# Side-chain changes in a minibinder against a DUF3152 protein

The target was a DUF3152 domain-containing protein from a viral metagenome. Its binding site comprised one face of a helix, the loop leading into it, and a neighbouring strand region beside the N-terminus.

Target sequence: MKTIKVMITPDNDVIQKYSIRNPAQIEFFIVAYLNDPNGWSKKGYFFMPVFSNADVRIRLSSPETILNKCGLPTGLSCAELGGHNMYLNADRWFHGASKSKLSLDDYRQYMVSHEIGHILGFDHEQCPCKGCPAPIMLQQTLGIGQCKPNTKVR

Starting binder, 90 residues: MKELRAKLHRKILKLFFIIVFLKYKLSDLQYDAKDAEAEGDYGRAEKKKAKAKIVEKEIEKVKKPPEGAHKAGEVVDAEVAKEEAAEASQ

In silico complex, binder last:
């Protein structure tokens, strides 16, 4: 069993852009997604929300911040492989990704599980077969190839 | 053993969700105070600010002893580690 202390922070520019009245609601959903029974909890992880001394900082960030931190094109989230910082794309959090073919709630589950997977040291995977559920580490934001949408950790 | 860990984790998450609910209530009161000020209703604004201070105190009361829940999680994890180590040494 591994307990990972996490702290969730929507960035100030995101709070302003989306007029977020209650940032704590986002903290609630992210913690729930992290600890989903079909997520990394199946592999013995527990993501413990804390208010200081976190192992992992999870930010809800603008595309501009993500580009600056990760060098990635707009529309993606990123996390340090085996690291301590995870950046969830705020536009995707609020609008999802139509090319993923996931509902908004399922896309949020996917993005949280996928990015924390990078923190845990897992790199991207490819679609293993036509019609198979996408591995959680398949990048599903820009399309899923021949796989079907999936939010579960295998 | 898995059931004991699951019960402990649910308790930890429940305490966190109570804090999140209080933080939601706090934010709602703070925005209500700002709305009342913008309308010139300074009496209602001060009432909302006073309620917000009470909620802030409640949050701090709940936050302070996560050490107990934190420590309980460490005890469960330590017991599992001992069991795994004993099996590996056979």
């Amino acid at each position: 069993m591994k307990t990972i202390k996490v702290m969730i922070t929507p960035d100030n520019d995101v709070i302003q852009k989306y007029s977020i009245r209650n940032p704590a609601q986002i903290e609630f959903f992210i913690v729930a997604y992290l600890n989903d029974p079909n997520g990394w909890s199946k592999k013995g992880y527990f993501f413990m929300p804390v208010f200081s001394n976190a192992d992992v900082r999870i930010r809800l960030s603008s595309p501009e911040t993500i580009l600056n931190k990760c060098g990635l094109p707009t529309g993606l989230s990123c996390a340090e492989l085996g690291g301590h910082n995870m950046y969830l794309n705020a536009d995707r959090w609020f609008h999802g990704a139509s090319k993923s073919k996931l509902s908004l709630d399922d896309y949020r589950q996917y993005m949280v599980s996928h990015e924390i997977g990078h923190i845990l040291g897992f790199d991207h995977e490819q679609c293993p077969c036509k019609g198979c559920p996408a591995p959680i580490m398949l990048q599903q934001t820009l399309g899923i190839g021949q796989c079907k949408p999936n939010t579960k950790v295998r | 053993m898995k059931e004991l860990r699951a019960k402990l984790h649910r308790k930890i998450l429940k305490l966190f969700f109570i804090i999140v609910f209080l933080k939601y209530k706090l934010s709602d009161l703070q925005y209500d105070a700002k709305d009342a000020e913008a309308e010139g209703d300074y009496g209602r604004a001060e009432k909302k600010k006073a309620k917000a201070k009470i909620v802030e105190k409640e949050i701090e009361k709940v936050k302070k002893p996560p050490e107990g829940a934190h420590k309980a999680g460490e005890v469960v994890d330590a017991e599992v580690a001992k069991e795994e180590a004993a099996e590996a040494s056979q």

The target helix presented Ala24, Glu27, Phe28 and Val31, alongside a largely hydrophobic stretch from Phe46 to Phe51. Target Arg21 and Asn22 lay at one end of the site, Met1 and Thr3 at the other. The starting binder laid its first helix along this surface, while Lys63 reached target Phe51 from the second helix.

All structures and binding outcomes described here were computed, and none was measured. Each step made a change to the current lead, meaning the best design up to that point.

1. F17Q left predicted binding about the same. Binder Phe17, in the first helix, had rested against target Phe28, but the glutamine variant could not be placed reliably on the target. The tie was therefore weak evidence that a polar amide could replace the aromatic ring, and the starting design remained the current lead.

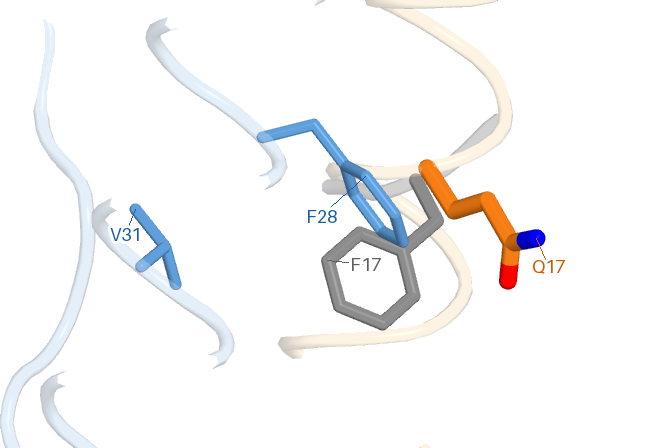
F17Q with target Phe28 and Val31, showing the old side chain in gray, the new one in orange and target residues in blue. Each close-up shows one of several predicted models, with close polar atoms joined by dashes; the text follows the consensus of the predictions, so the two can differ.

2. With Y31G, computed binding went down. Binder Tyr31 had lain against target Arg21, and the variant's position on the target was uncertain. Glycine removes the ring that an arginine can lean on and also tends to destabilize a helix, so either effect could have been responsible. Tyrosine was kept.

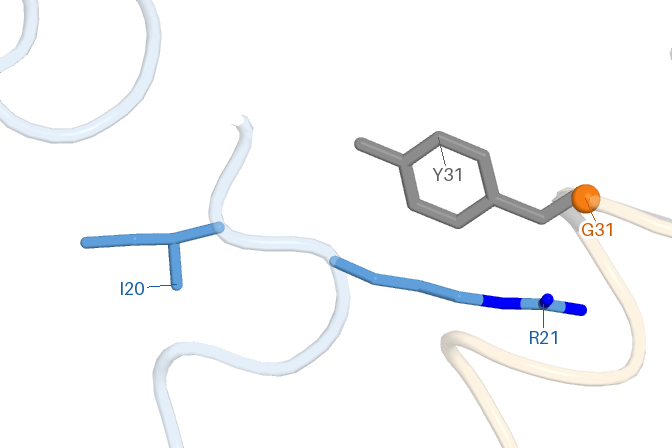
Y31G, with the variant laid onto the earlier design's pose, beside target Ile20 and Arg21.

3. G73L was predicted to boost binding greatly. Gly73, in the binder's second helix, had made no consistent contact, whereas leucine reached target Thr3 and Phe46. Binder Val80 also came against target Met1. Leucine probably filled empty space over the target's strands, and may have steadied its own helix as well. This variant became the current lead.

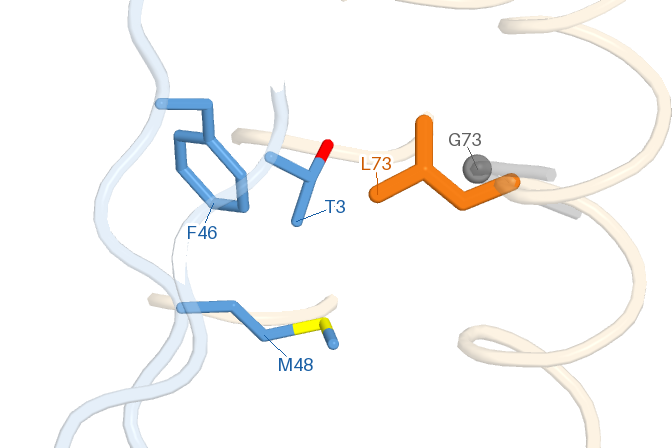
G73L shown with target Thr3, Phe46 and Met48.

4. After R5Q, predicted binding was essentially unchanged. Glutamine, near the start of the first helix, touched target Met1 as arginine had, although binder Val80 lost its contact with that methionine. The positive charge thus appeared dispensable, but the change was not carried forward.

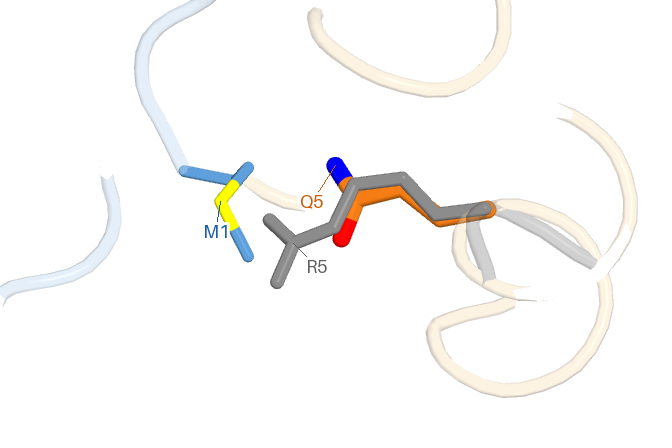
R5Q next to target Met1.

5. K23W sent computed binding sharply down. Binder Lys23 had touched target Ala24 and formed a salt bridge with Glu27. Tryptophan kept the Ala24 contact and reached target Phe51, but could not pair with the acid. Elsewhere, binder Leu13 gained target Asn35, while binder Val80 left Met1. The lost charge pair, the difficulty of accommodating an indole, or both may have outweighed the added contacts. Lysine stayed.

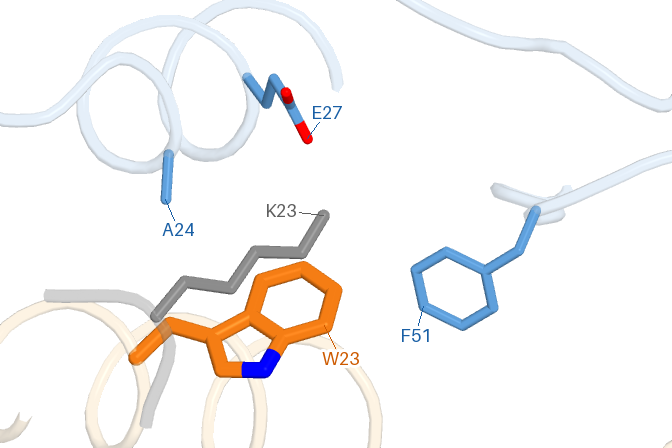
K23W among target Ala24, Glu27 and Phe51.

6. Predicted binding was improved by V20M. Valine, in the middle of the first helix, had contacted target Ala24 and Phe28; methionine retained both and extended to Glu27 and Phe51. Its longer, flexible chain seemed better able to span the space between the target helix and Phe51. Binder Leu13 also picked up target Asn35, and binder Phe17 picked up Ala32. Binder Tyr24 lost a contact with target Gln25, and the Lys23 salt bridge disappeared, suggesting that losing this bridge was not the whole explanation for K23W. The current lead now carried V20M+G73L.

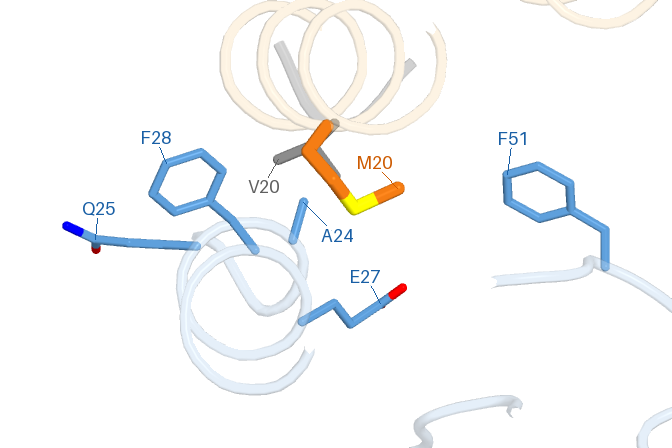
V20M with target Ala24, Gln25, Glu27, Phe28 and Phe51.

7. M20A was predicted to diminish binding. Alanine only grazed target Ala24 and Phe28 and fell short of Glu27 and Phe51. Nearby, binder Phe16 lost target Phe51, and binder Phe17 lost Val31 and Ala32. Together with the valine comparison, this suggested that position 20 needed enough length to fill its space and support the surrounding packing. Methionine was retained.

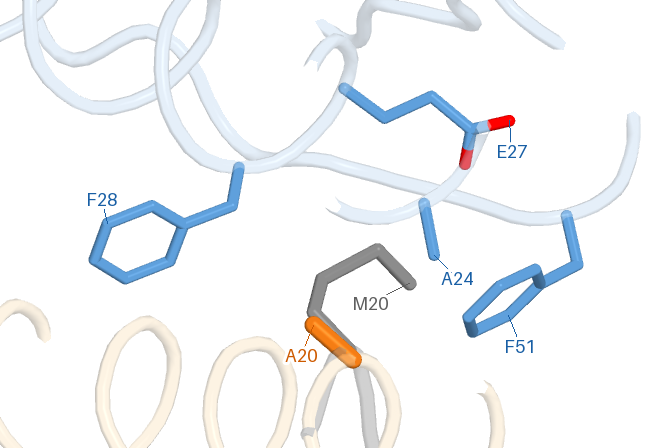
M20A facing target Ala24, Glu27, Phe28 and Phe51.

8. Y31H made no appreciable difference to computed binding. Histidine lay against target Arg21, as tyrosine had. Set beside the glycine result, this implied that a smaller ring was sufficient and the tyrosine hydroxyl unnecessary, though it did not show that only a ring would serve. The current lead kept Tyr31.

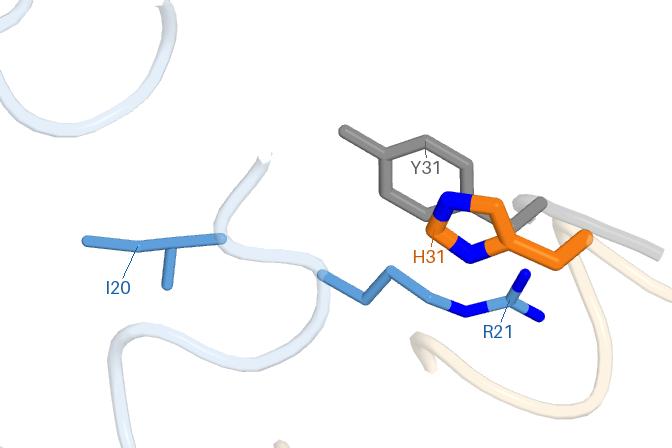
Y31H beside target Ile20 and Arg21.

9. Computed binding held steady with H9M. In the first helix, methionine took over the contact that histidine had made with target Phe46, a reasonable partner for a nonpolar chain. Binder Arg5 gained hydrogen bonds to target Thr3 and the backbone of Gly44, without evident net benefit. The change was not adopted.

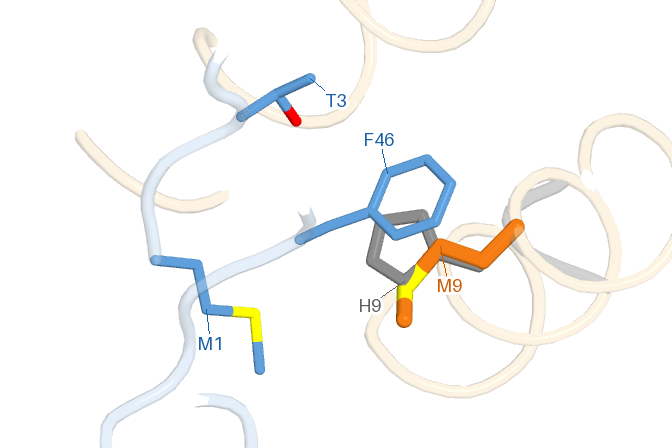
H9M with target Met1, Thr3 and Phe46.

10. H9S left predicted binding about level too. Even the small serine still touched target Phe46, and binder Arg5 again hydrogen-bonded to the backbone of target Gly44. With histidine, methionine and serine performing alike, position 9 appeared tolerant of both size and polarity. Histidine remained in place.

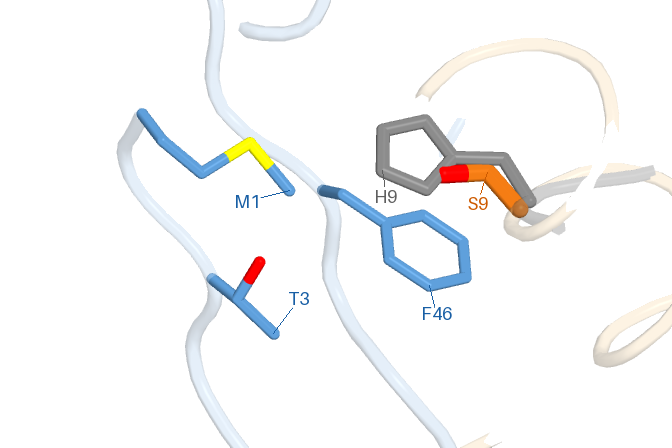
H9S with target Met1, Thr3 and Phe46.

11. With L13D, predicted binding was severely reduced. Binder Leu13 had sat among target Asn35, Phe46 and Pro49, where the helix meets the strand, and the aspartate variant had no dependable binding mode. Burying a carboxylate on this mostly nonpolar surface would cost it its water without supplying a countercharge. That was the likeliest explanation, and leucine was kept.

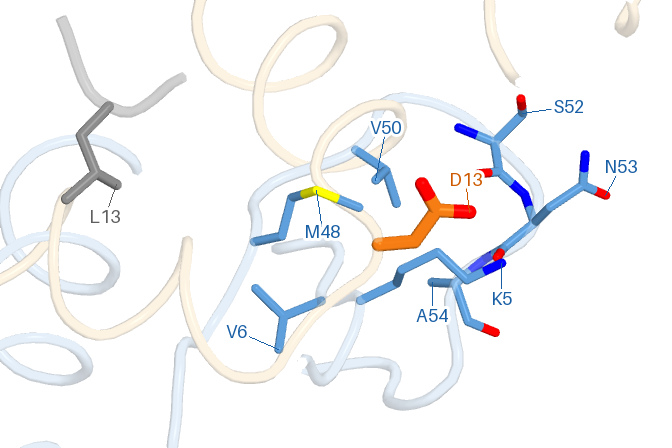
L13D, with the variant laid onto the earlier design's pose, and target Lys5, Val6, Met48, Val50, Ser52, Asn53 and Ala54 drawn.

12. K63Q had little effect on predicted binding. Lys63, in the second helix, had leaned on target Phe51, whereas glutamine merely brushed the ring. Neither that contact nor the charge seemed to contribute much, and the current lead stood.

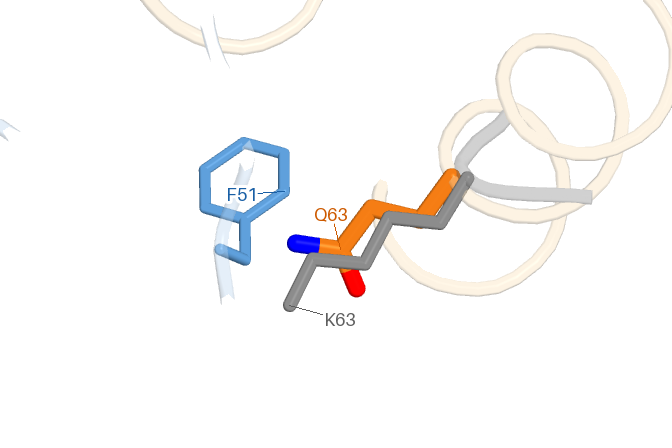
K63Q near target Phe51.

13. For D77N, computed binding was about the same. Asp77, in the binder's second helix, had hydrogen-bonded to target Thr3, and asparagine preserved the bond. A threonine hydroxyl can pair with either a carboxylate or an amide, which probably explained the tolerance. Aspartate was retained.

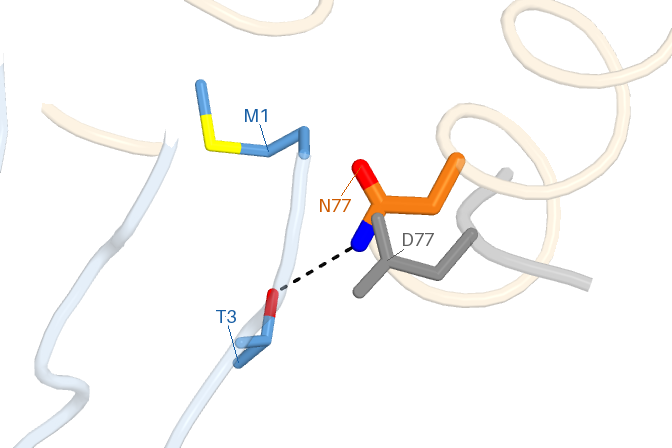
D77N alongside target Met1 and Thr3.

14. Y24F neither raised nor lowered predicted binding noticeably. Binder Tyr24 had touched target Asn22; phenylalanine did so too and added Ala24 and Gln25, while binder Phe17 lost target Ala32. The hydroxyl appeared unnecessary, but the redistributed contacts offered no clear advantage, so tyrosine stayed.

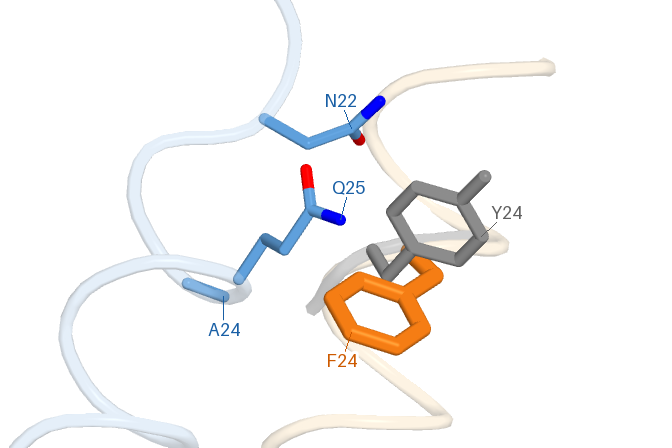
Y24F with target Asn22, Ala24 and Gln25.

15. F16S left computed binding roughly unchanged. Binder Phe16 had contacted target Glu27, Val31, Pro49 and Phe51, of which serine kept only Pro49. Binder Met20 gave up target Ala24 for Val31 and Pro49, and the salt bridge from binder Lys23 to Glu27 returned. Meanwhile, binder Leu13 lost Pro49 and binder Phe17 lost Ala32. Methionine may have partly covered the vacated surface, but the contacts did not fully explain why so large a ring could be spared. Phe16 was kept.

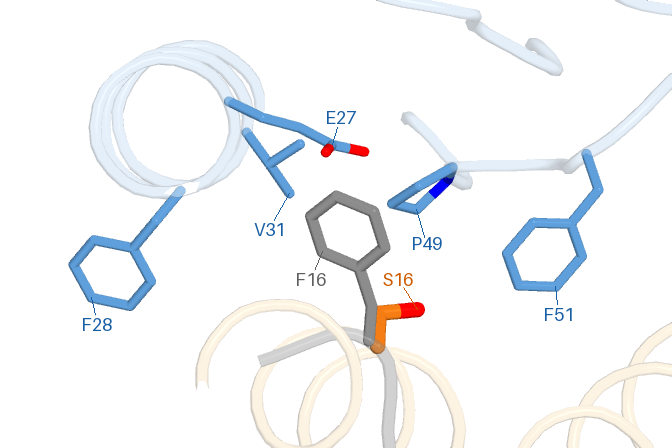
F16S among target Glu27, Phe28, Val31, Pro49 and Phe51.

16. With P66F, computed binding went up by a large margin. Pro66, in the second helix, had made no lasting contact, whereas phenylalanine settled against target Pro49 and Phe51. A turn further on, binder His70 gained a hydrogen bond to the backbone of target Pro49 and a contact with Val50. An aromatic ring suits both proline and phenylalanine as partners, and removing a helical proline may also have helped position His70; these effects could not be separated. The variant became the current lead.

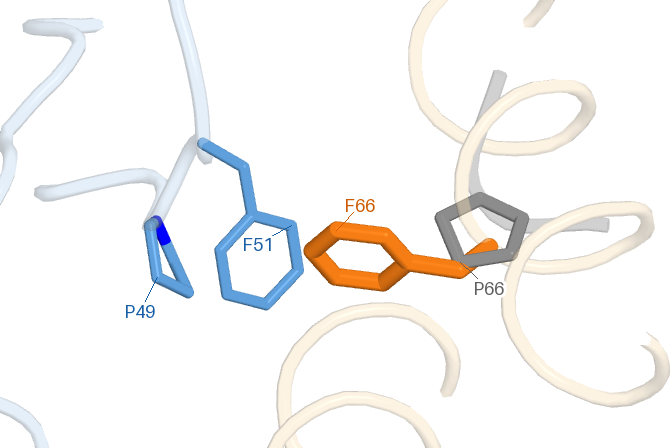
P66F beside target Pro49 and Phe51.

17. Predicted binding was effectively unchanged by E84Q. Neither glutamate nor glutamine, late in the second helix, engaged the target consistently, so the charge presumably mattered little. Binder Leu13 lost its contact with target Pro49 at no apparent cost. The change was not taken up.

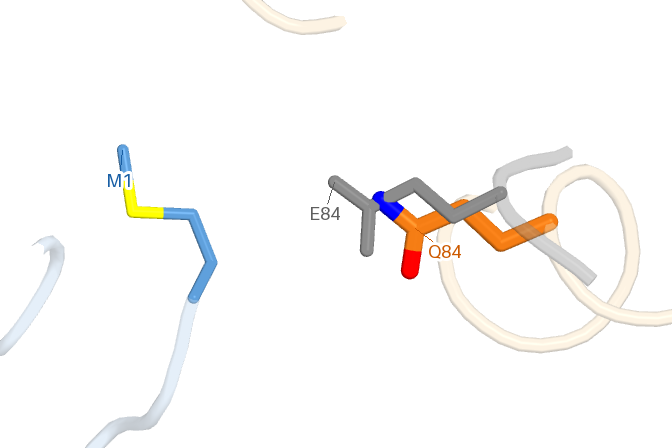
E84Q shown with target Met1.

The best design overall came from step 16 and carried V20M+P66F+G73L. Its predicted binding was far better than that of the starting design, and its interface was modelled with confidence.

Final binder sequence: MKELRAKLHRKILKLFFIIMFLKYKLSDLQYDAKDAEAEGDYGRAEKKKAKAKIVEKEIEKVKKPFEGAHKALEVVDAEVAKEEAAEASQ

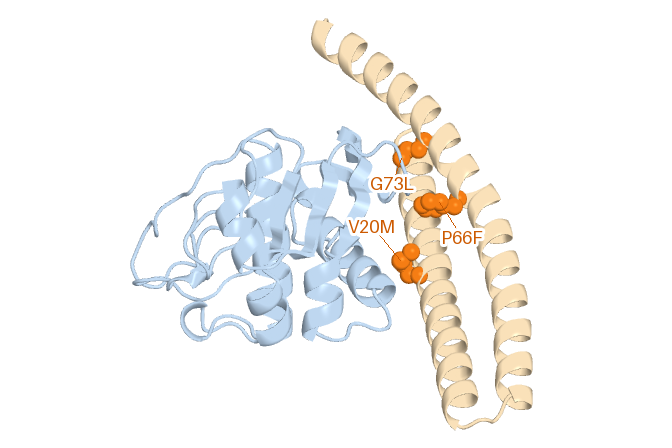
The whole final complex, with the target in pale blue, the binder in pale orange and the side chains that differ from the start as orange spheres.

Against this target, the predictions favored hydrophobic packing from both binder helices. On the first, they favored leucine at position 13, between target Asn35, Phe46 and Pro49, and a long, flexible nonpolar chain at 20, where methionine outperformed valine and alanine. Position 31 did equally well with tyrosine or histidine against target Arg21. The largest predicted gains came on the second helix, from phenylalanine at 66 against target Pro49 and Phe51, and leucine at 73 against target Phe46. Both replaced poor helix formers that had made no regular contact.

Binder positions 5, 9, 24, 63, 77 and 84 tolerated the changes tried. So did position 16 with Met20 present, despite its broad contacts, while the requirement at 17 remained uncertain. The predictions argued against an acid at 13, a short side chain at 20, tryptophan in place of Lys23, glycine at 31 or 73, and proline at 66.